The residue that stands out on this target is a histidine at the point where a loop runs into a strand, because several heavy-chain residues of the starting antibody converge on it. The target is a BolA family transcriptional regulator from Acidobacteriota, possibly one domain of it. The binder is an antibody Fv, with heavy chain HC and light chain LC. Structures here are computed, and so is every effect on binding, which is judged from how a structure prediction model scored the interface. Nothing is measured, and whether any of these designs really binds is unknown.

Target sequence: MTLKETVLTRLKETFPDAKMVLTDTTGTNDHWHLEIASDTFKGMSRVKQHQAIYKPLRDLIDSNQVHALKITTFTAENWPHG

Starting binder, HC and LC: VH: EVQLQQSGPELVQPGASVKISCKTSGYTLTFFYMHWVKQSHGKSLEWIGGIFPGNGNTSYKQSFKDKATLTVDKSSSTAYMELNSLTSEDSAVYYCATEFEFYWGQGTLVTVSA VL: DILLTQSPAILSVSPGERVSFSCRASQSVGHYLHWFQQRINGSPRLLIEYVRILASGIPSRFSGSGSGTDFTLTINSVESEDIADYYCQQGALSHETFGSGTKLEIK

Here is the predicted structure of the unmutated complex.
């Protein structure tokens, strides 16, 4: 299973309703941009949303498998991907 | 409330180094990519680089790779940028900003004088 | 790196006029284009993220449009508090780039 597949699988387990796009920003399989929408973010501050997303990925970040992760959260209304 | 408080202005001589601090509060520093931005007087904003505080990994604009060094101190919730070998071209206001771009520090004026 | 060119460098308009700010990218940035306002002696603040999403607390007279390489920030009816410099910014790649800026003046 690729690192991309591992990240998406963990996030889908944590946020089953999520719409997600994960982009390799450098082509090196370690710099990622996650775009994510989930109803579980309702009522959360943006800080809390980011914390909830990082939590299931912490070991990948700590082991430097994920070298950098940029996170953007959206509402379902503002989701920019079709 | 999220706050980014930067260190005060610096007056330095050419060839010296300066280390600017950006102390964070109201959130967990390690969860958020942090950017550093240069603004010379009367000029546009210029991205210097960023740091992922969770593991300390950095990314730099090519022109700043030999000029700037970004670090974090997790225990004090503070990010740092060190600028080396200063010239008059480095005189500017320097900002730290969070990855979601809602929070910027107040800026740090660096003046390099003869 | 991606160059962002803003035009014109200075816009001078009367209160209540509609004004548009142009940002052109040297290559496609998709929807990863943001707009910032910087008042004199202030830090930049986010106005619009991802081309058209209005940031929290920003008045509805601000809007964004465009795609790919050509982007526009619009103020439907300019107010005196809108005197500022305006910057576009891209985050499509791992390295961020800011545009050259447009200064808004009120006659």
């Amino acid at each position: 299973m690729t690192l991309k597949e591992t990240v998406l699988t963990r996030l889908k387990e944590t946020f089953p309703d999520a719409k997600m796009v994960l982009t390799d920003t450098t082509g090196t399989n370690d710099h990622w941009h996650l775009e994510i929408a989930s109803d579980t973010f309702k009522g959360m501050s943006r800080v809390k949303q980011h914390q909830a997303i990082y939590k299931p990925l912490r070991d990948l970040i700590d082991s430097n498998q994920v070298h950098a992760l940029k996170i953007t959260t959206f509402t379902a209304e503002n989701w920019p991907h079709g | 409330e999220v706050q980014l408080q930067q260190s005060g202005p610096e007056l330095v001589q050419p060839g010296a180094s300066v280390k600017i601090s950006c102390k964070t509060s109201g959130y967990t520093l390690t969860f958020f990519y942090m950017h550093w931005v240069k603004q010379s007087h009367g000029k546009s904003l210029e991205w210097i680089g960023g740091i992922f505080p969770g593991n300390g990994n950095t990314s730099y604009k090519q022109s700043f790779k030999d000029k700037a060094t970004l670090t974090v101190d997790k225990s004090s919730s503070t990010a740092y940028m060190e600028l080396n070998s200063l010239t008059s071209e480095d005189s500017a206001v320097y900002y730290c900003a969070t990855e979601f771009e809602f929070y910027w520090g107040q800026g740090t004026l660096v003046t390099v004088s003869a | 790196d991606i160059l962002l060119t803003q035009s014109p460098a200075i816009l001078s308009v009367s209160p209540g006029e509609r004004v548009s700010f142009s940002c052109r990218a040297s290559q496609s940035v998709g929807h990863y284009l943001h707009w910032f306002q910087q008042r004199i002696n202030g830090s930049p603040r986010l106005l619009i993220e991802y081309v058209r999403i209005l940031a929290s607390g920003i008045p509805s007279r601000f809007s964004g449009s465009g795609s790919g390489t050509d982007f526009t920030l619009t103020i439907n009816s300019v107010e005196s508090e809108d005197i500022a410099d305006y910057y576009c910014q891209q985050g499509a790649l791992s390295h961020e780039t800011f545009g050259s800026g447009t200064k808004l003046e009120i006659k």

Residues are counted sequentially along each chain shown, not by an antibody numbering scheme. The histidine is target H67. In the starting model, HC F52 packs against it and against Y54, I61 and A68, while HC N55 and N57 hydrogen-bond to it. Elsewhere, LC E49 and E96 form salt bridges with target R46 and K70, and LC Y50 and I53 cover the strand residue F74. A variant's substitutions are kept only if it is predicted to bind better than the current lead.

The first variant combines HC N55W in CDR-H2, LC Y50L in CDR-L2 and LC G91Q in CDR-L3. If the binder is edited this way, it is predicted to bind the target less strongly, so the start remains the lead. N55 had hydrogen-bonded to the backbone of V66 and H67, and Y50 to T72, while G91 only skimmed K70. The model does not settle on a reliable arrangement for the variant, so its new contacts can't be read. One plausible reason is that leucine gives up the tyrosine hydroxyl that served T72.

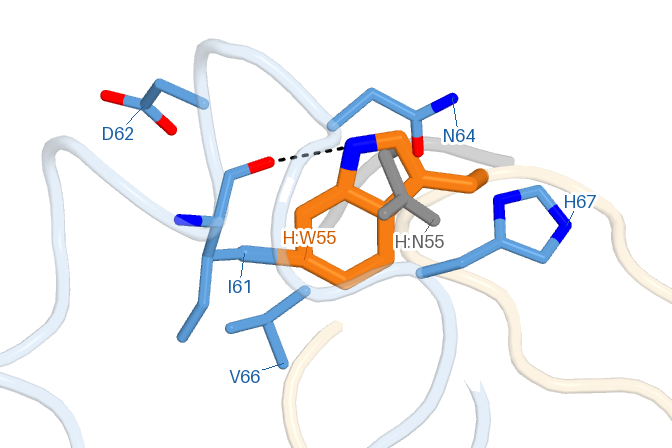
Close-up of HC N55W, with the old side chain in gray, the new one in orange and target residues including N64, V66 and H67 in blue. Here and below, any dashes link polar atoms that lie close in one sampled model; the description keeps to bonds found in a majority of the models.

Next come HC F52G in CDR-H2, LC H31S in CDR-L1 and LC E49D in the framework beside CDR-L2. Together they seem to hurt predicted binding badly, and the lead stands. F52 had packed on Y54, I61, H67 and A68; H31 had hydrogen-bonded to E35 and packed on P80; E49 had bridged to R46. Again no trustworthy pose emerges. Glycine has no side chain to replace the phenylalanine ring, which probably contributes, though the three changes can't be separated.

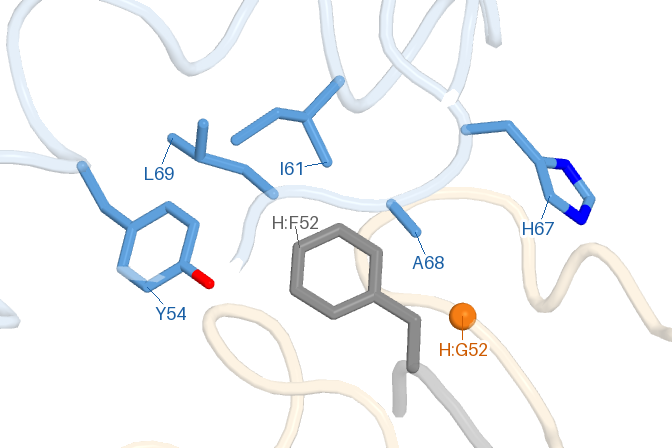
Close-up of HC F52G, with target residues Y54, I61, H67, A68 and L69.

The next variant carries HC N55T and N57H, both in CDR-H2, and LC Y32K in CDR-L1. With these, binding to the target is predicted to get better, and all three are carried forward. T55 keeps a hydrogen bond to the H67 backbone and packs on I61 and H67. H57 trades N57's hydrogen bonds with N64 and H67 for one with H31, and packs on H31 and H67. K32 gives up Y32's contacts with E35 but packs on H33 and hydrogen-bonds to it. Perhaps the larger, aromatic histidine at 57 suits this histidine-lined patch, but no single substitution can claim the gain.

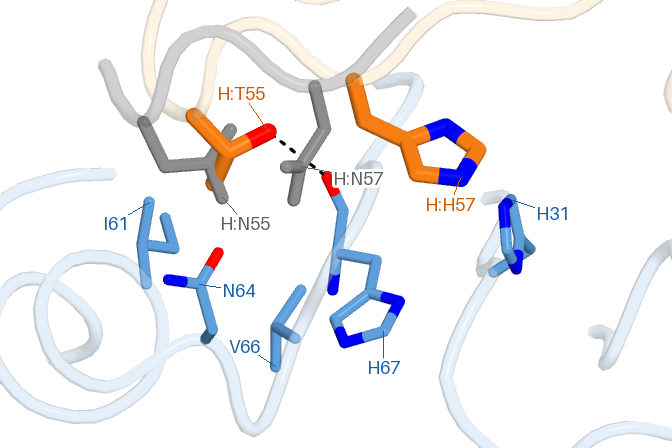
Close-up of HC N55T and N57H, with target residues H31, I61, N64, V66 and H67.

Now HC H57Y is tried with LC Y50W and I53Q, the last two both in CDR-L2. Swapped into the current lead, this set is predicted to impair binding, so it is dropped. Y57 retains the H31 and H67 contacts and adds A68. W50 still packs on H33, T72 and F74 but loses the hydrogen bonds to H33 and T72. Q53 hydrogen-bonds to N78 but no longer packs on F74, where a polar side chain may be a poor substitute for isoleucine. HC F52 also loses its packing on H67.

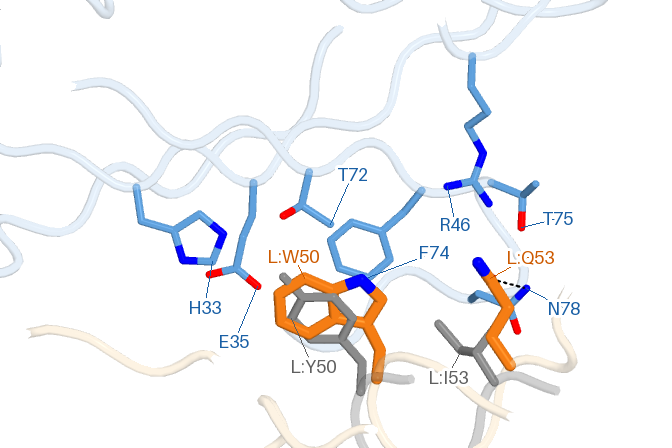
Close-up of LC Y50W and I53Q, with target residues including H33, T72, F74 and N78.

HC F31E in CDR-H1 and E99D in CDR-H3 follow. If the binder takes both, it is predicted to bind about as strongly as before, and the lead is unchanged. E31 still packs on Q51 and Y54, and adds a salt bridge to R58 and a hydrogen bond from its own backbone to Y54. D99 stays on K70 and gains a salt bridge there. The new charge pairs are chemically sensible, yet they bring no predicted gain, possibly because salt bridges at an exposed surface also cost water contacts.

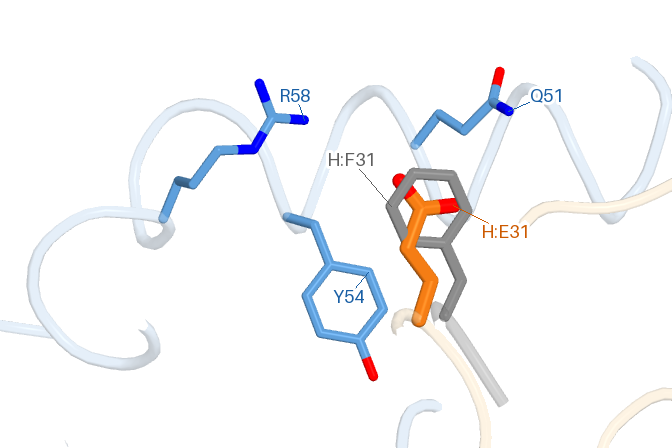
Close-up of HC F31E, with target residues Q51, Y54 and R58.

The following variant pairs HC Y33N in CDR-H1 with LC S94I in CDR-L3. The pair seems to help predicted binding, and both substitutions join the lead. Y33 had packed on K70; the N33 side chain instead hydrogen-bonds to the backbone of L69. S94 had only grazed its neighbors, whereas I94 packs on T26 and H31, as a larger, greasier side chain can. The salt bridge between LC E96 and K70 disappears, so the gain comes despite that loss.

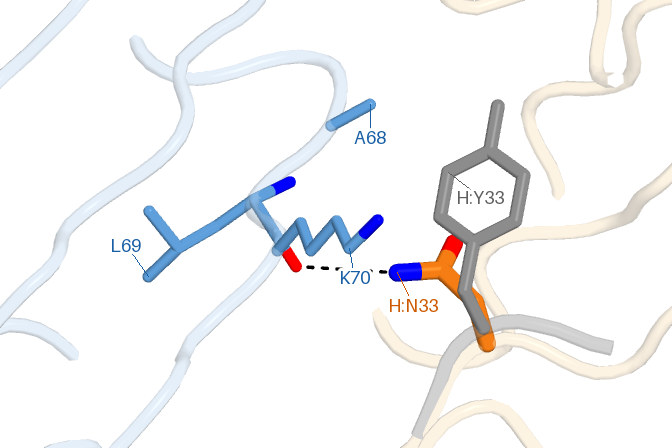
Close-up of HC Y33N, with target residues A68, L69 and K70.

Then HC F52L is combined with HC F100Y in CDR-H3 and LC Y50L. With this combination, predicted binding gets much worse, and none of it is kept. In the lead, F52 packs on Y54, I61, H67, A68 and L69; F100 on R46, V47 and H50; and Y50 on T72 and F74, with a hydrogen bond to T72. No dependable pose replaces these. Leucine is greasy but not aromatic, so it may cover less of the surface under F52.

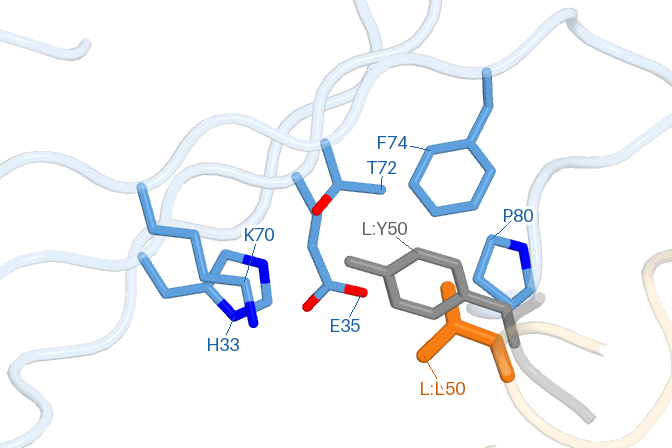
Close-up of LC Y50L, with target residues including K70, T72 and F74.

HC T30N in CDR-H1, HC F52I and LC Y50D come next. Swapped into the current lead, they are predicted to impair binding severely, and the lead holds. T30 had made only marginal contact with Y54, so the heavier losses probably lie at the other two sites, though the model offers no clear pose to confirm it. Isoleucine again removes the ring at 52, and aspartate removes the one at 50.

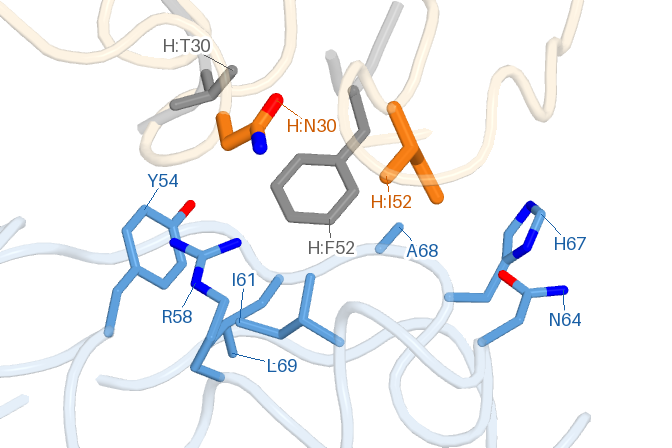
Close-up of HC F52I and T30N, with target residues including Y54, I61, H67 and L69.

The next variant holds HC F32M in CDR-H1, HC T55V and LC Y50W. Edited this way, the binder is expected to bind less strongly, so the lead stays. M32 loses F32's packing on H50. V55 moves to N64, giving up the hydrogen bond to the H67 backbone that its side chain can't make. W50 keeps its packing on T72 and F74 but not the hydrogen bond. F52 also lets go of I61, H67 and L69, while HC P53 picks up Y54.

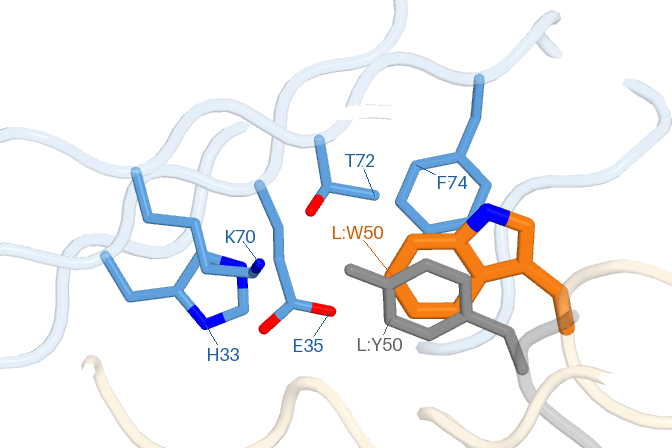
Close-up of LC Y50W, with target residues H33, E35, K70, T72 and F74.

HC T55N now returns the starting residue at that position, alongside LC G91S. The two seem to hurt predicted binding, and T55 and G91 remain. The contacts don't explain this: N55 hydrogen-bonds to N64 and to the backbone of V66 and H67, and S91 gains a hydrogen bond to K70. What is lost is T55's packing on H67.

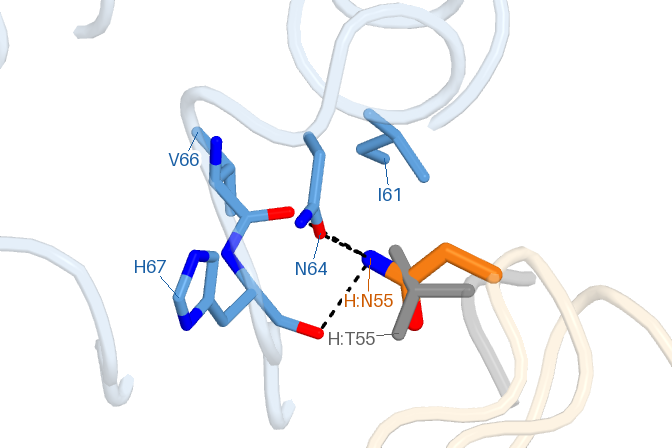
Close-up of HC T55N, with target residues I61, N64, V66 and H67.

HC H57T is then tried with HC F100D. Here predicted binding stays about where it was, and neither is carried forward. T57 leaves H31, hydrogen-bonds to the H67 backbone and packs on H67 and A68. D100 swaps F100's packing on R46, V47 and H50 for a salt bridge with R46, a natural partner for its negative charge. Nearby, HC F32 and F102 gain packing on R46 while E101 loses it, so the changes may roughly balance.

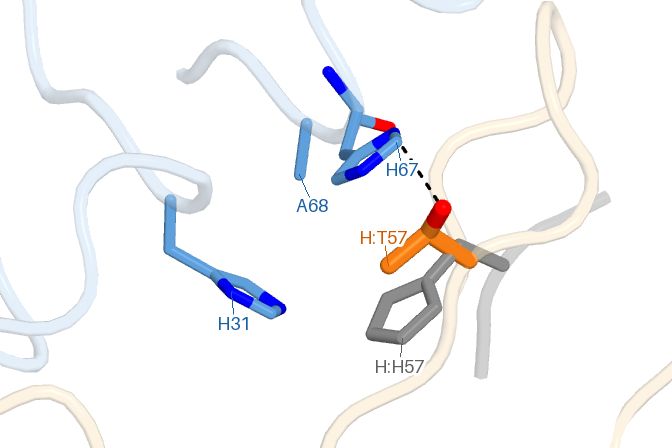
Close-up of HC H57T, with target residues H31, H67 and A68.

CDR-L3 gets three substitutions at once: LC G91H, L93I and I94V. Swapped in, they are not predicted to alter binding appreciably, and the lead is kept. H91 gains a hydrogen bond to K70, I93 comes only marginally near T25, and V94 keeps T26 but loses H31. Valine is slightly smaller than isoleucine, which may account for the shorter reach.

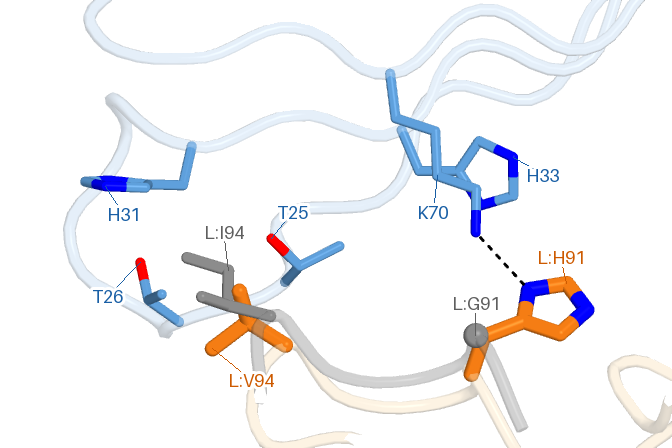
Close-up of LC I94V and G91H, with target residues T25, T26, H31, H33 and K70.

HC Y27R in CDR-H1 joins HC T55V and LC G91T in the next variant. If the binder is edited so, it is predicted to bind less strongly, and the lead doesn't move. R27 loses Y27's packing on V47, T91 adds nothing firm at K70, and V55 again shifts to N64 without the H67 backbone hydrogen bond. F52 also loses I61, H67 and L69, just as in the earlier variant with T55V. That recurrence suggests valine at 55 disturbs its neighbor, though other edits were present both times.

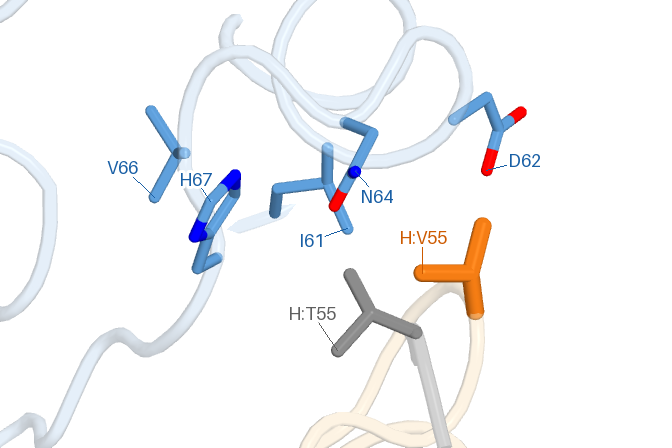
Close-up of HC T55V, with target residues I61, D62, N64, V66 and H67.

HC F31T and F32Y in CDR-H1 are combined with LC I53W. The trio seems to hurt predicted binding greatly, and the lead persists. F31 had packed on Q51 and Y54, F32 on H50, and I53 on F74 and N78. With no reliable pose, the fault can't be placed. Threonine's small side chain may leave Y54 less covered, and tryptophan may be too bulky for I53's place.

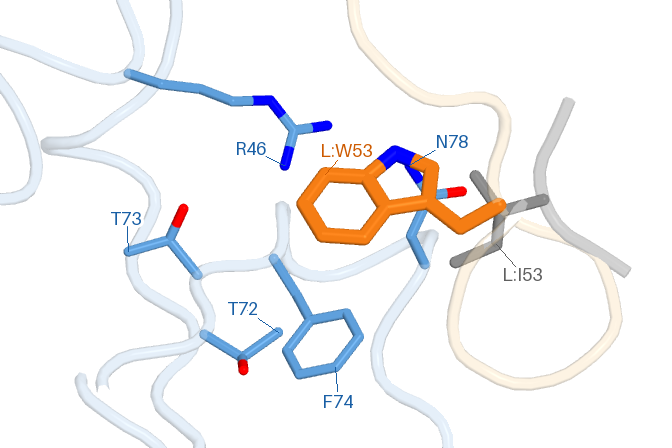
Close-up of LC I53W, with target residues including R46, F74 and N78.

HC G26V in CDR-H1 is paired with LC K32Y, which restores the starting tyrosine. With both, predicted binding stays about level, so K32 is retained. G26 had barely approached V47, and V26 makes no lasting contact. K32's salt bridge with E35 and hydrogen bond to H33 give way to Y32 packing on both residues and hydrogen-bonding to E35. Either polar side chain apparently finds a partner here.

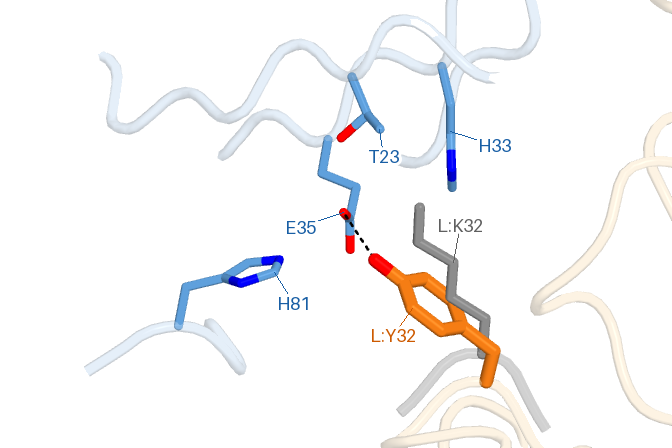
Close-up of LC K32Y, with target residues T23, H33, E35 and H81.

HC E99D, F100D and F102L rework CDR-H3 together. Swapped into the current lead, they are predicted to boost binding, and all three are adopted. D99 still packs on K70, though without E99's salt bridge. D100 gives up R46, V47 and H50 but forms a salt bridge with K70 and a hydrogen bond to T72. L102 packs on R46, where F102 had no steady contact. Negative charge beside K70 is a reasonable explanation, but the share of each substitution is unknown.

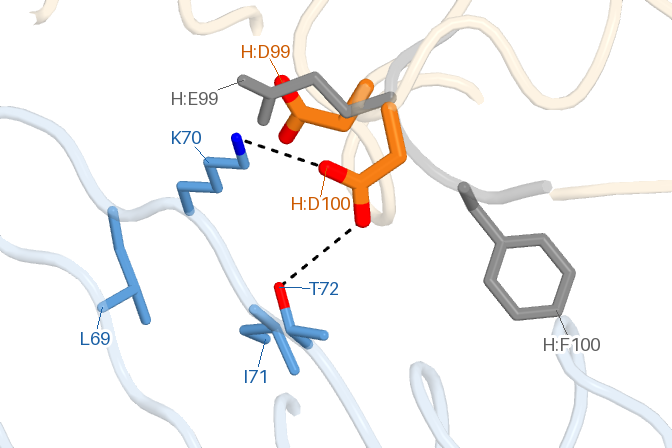
Close-up of HC F100D and E99D, with the old binder laid onto the new pose and target residues L69, K70, I71 and T72.

This variant is the best of the run, predicted to bind far better than the start, with moderate confidence in its modelled interface.

Final binder, HC and LC: VH: EVQLQQSGPELVQPGASVKISCKTSGYTLTFFNMHWVKQSHGKSLEWIGGIFPGTGHTSYKQSFKDKATLTVDKSSSTAYMELNSLTSEDSAVYYCATDDELYWGQGTLVTVSA VL: DILLTQSPAILSVSPGERVSFSCRASQSVGHKLHWFQQRINGSPRLLIEYVRILASGIPSRFSGSGSGTDFTLTINSVESEDIADYYCQQGALIHETFGSGTKLEIK

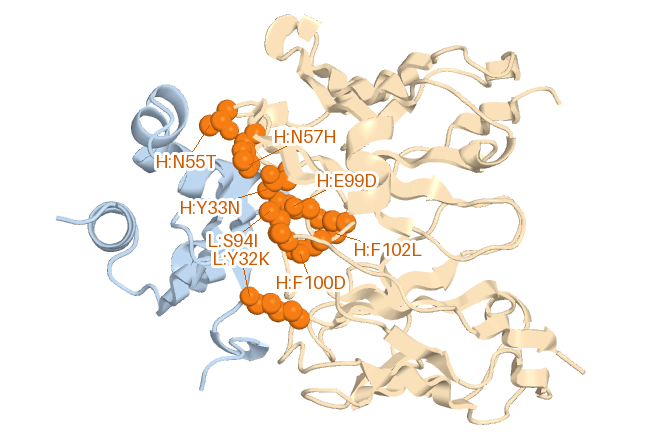
The whole final complex, with the target in pale blue, the binder in pale orange and the side chains that differ from the start as orange spheres.

What the predictions favor is an aromatic core with polar contacts around it. HC F52 should stay phenylalanine over I61, H67, A68 and L69: glycine, leucine and isoleucine all appear in badly weakened variants, though never alone. LC Y50 is best left as tyrosine, which both packs on F74 and hydrogen-bonds to T72; tryptophan, leucine and aspartate all come with losses. Beside it, LC I53 favors a mid-sized greasy side chain over glutamine or tryptophan, again judged only from combinations.

Near H67, HC 55 favors threonine, small and able to hydrogen-bond; avoid valine, tryptophan and, less explicably, asparagine. HC 57 is more forgiving: histidine sits in the best design, and threonine came through without a predicted loss. In CDR-H1, keep Y27 and F32 against V47 and H50, and place asparagine at 33 to reach the L69 backbone. F31 is less clear, since glutamate was tolerated but threonine sat in a poor variant.

Around K70, aspartate at HC 99 and 100 is favored, with leucine at 102 against R46, but these rest on a joint change. In LC, a greasy residue at 94 suits T26, 32 accepts lysine or tyrosine, and G91 has no replacement that improved on it. H31 and E49 are best left alone, on the thinner evidence of one poor combination. Above all, a new hydrogen bond or salt bridge is no guarantee of a better prediction, particularly if it costs packing around H67.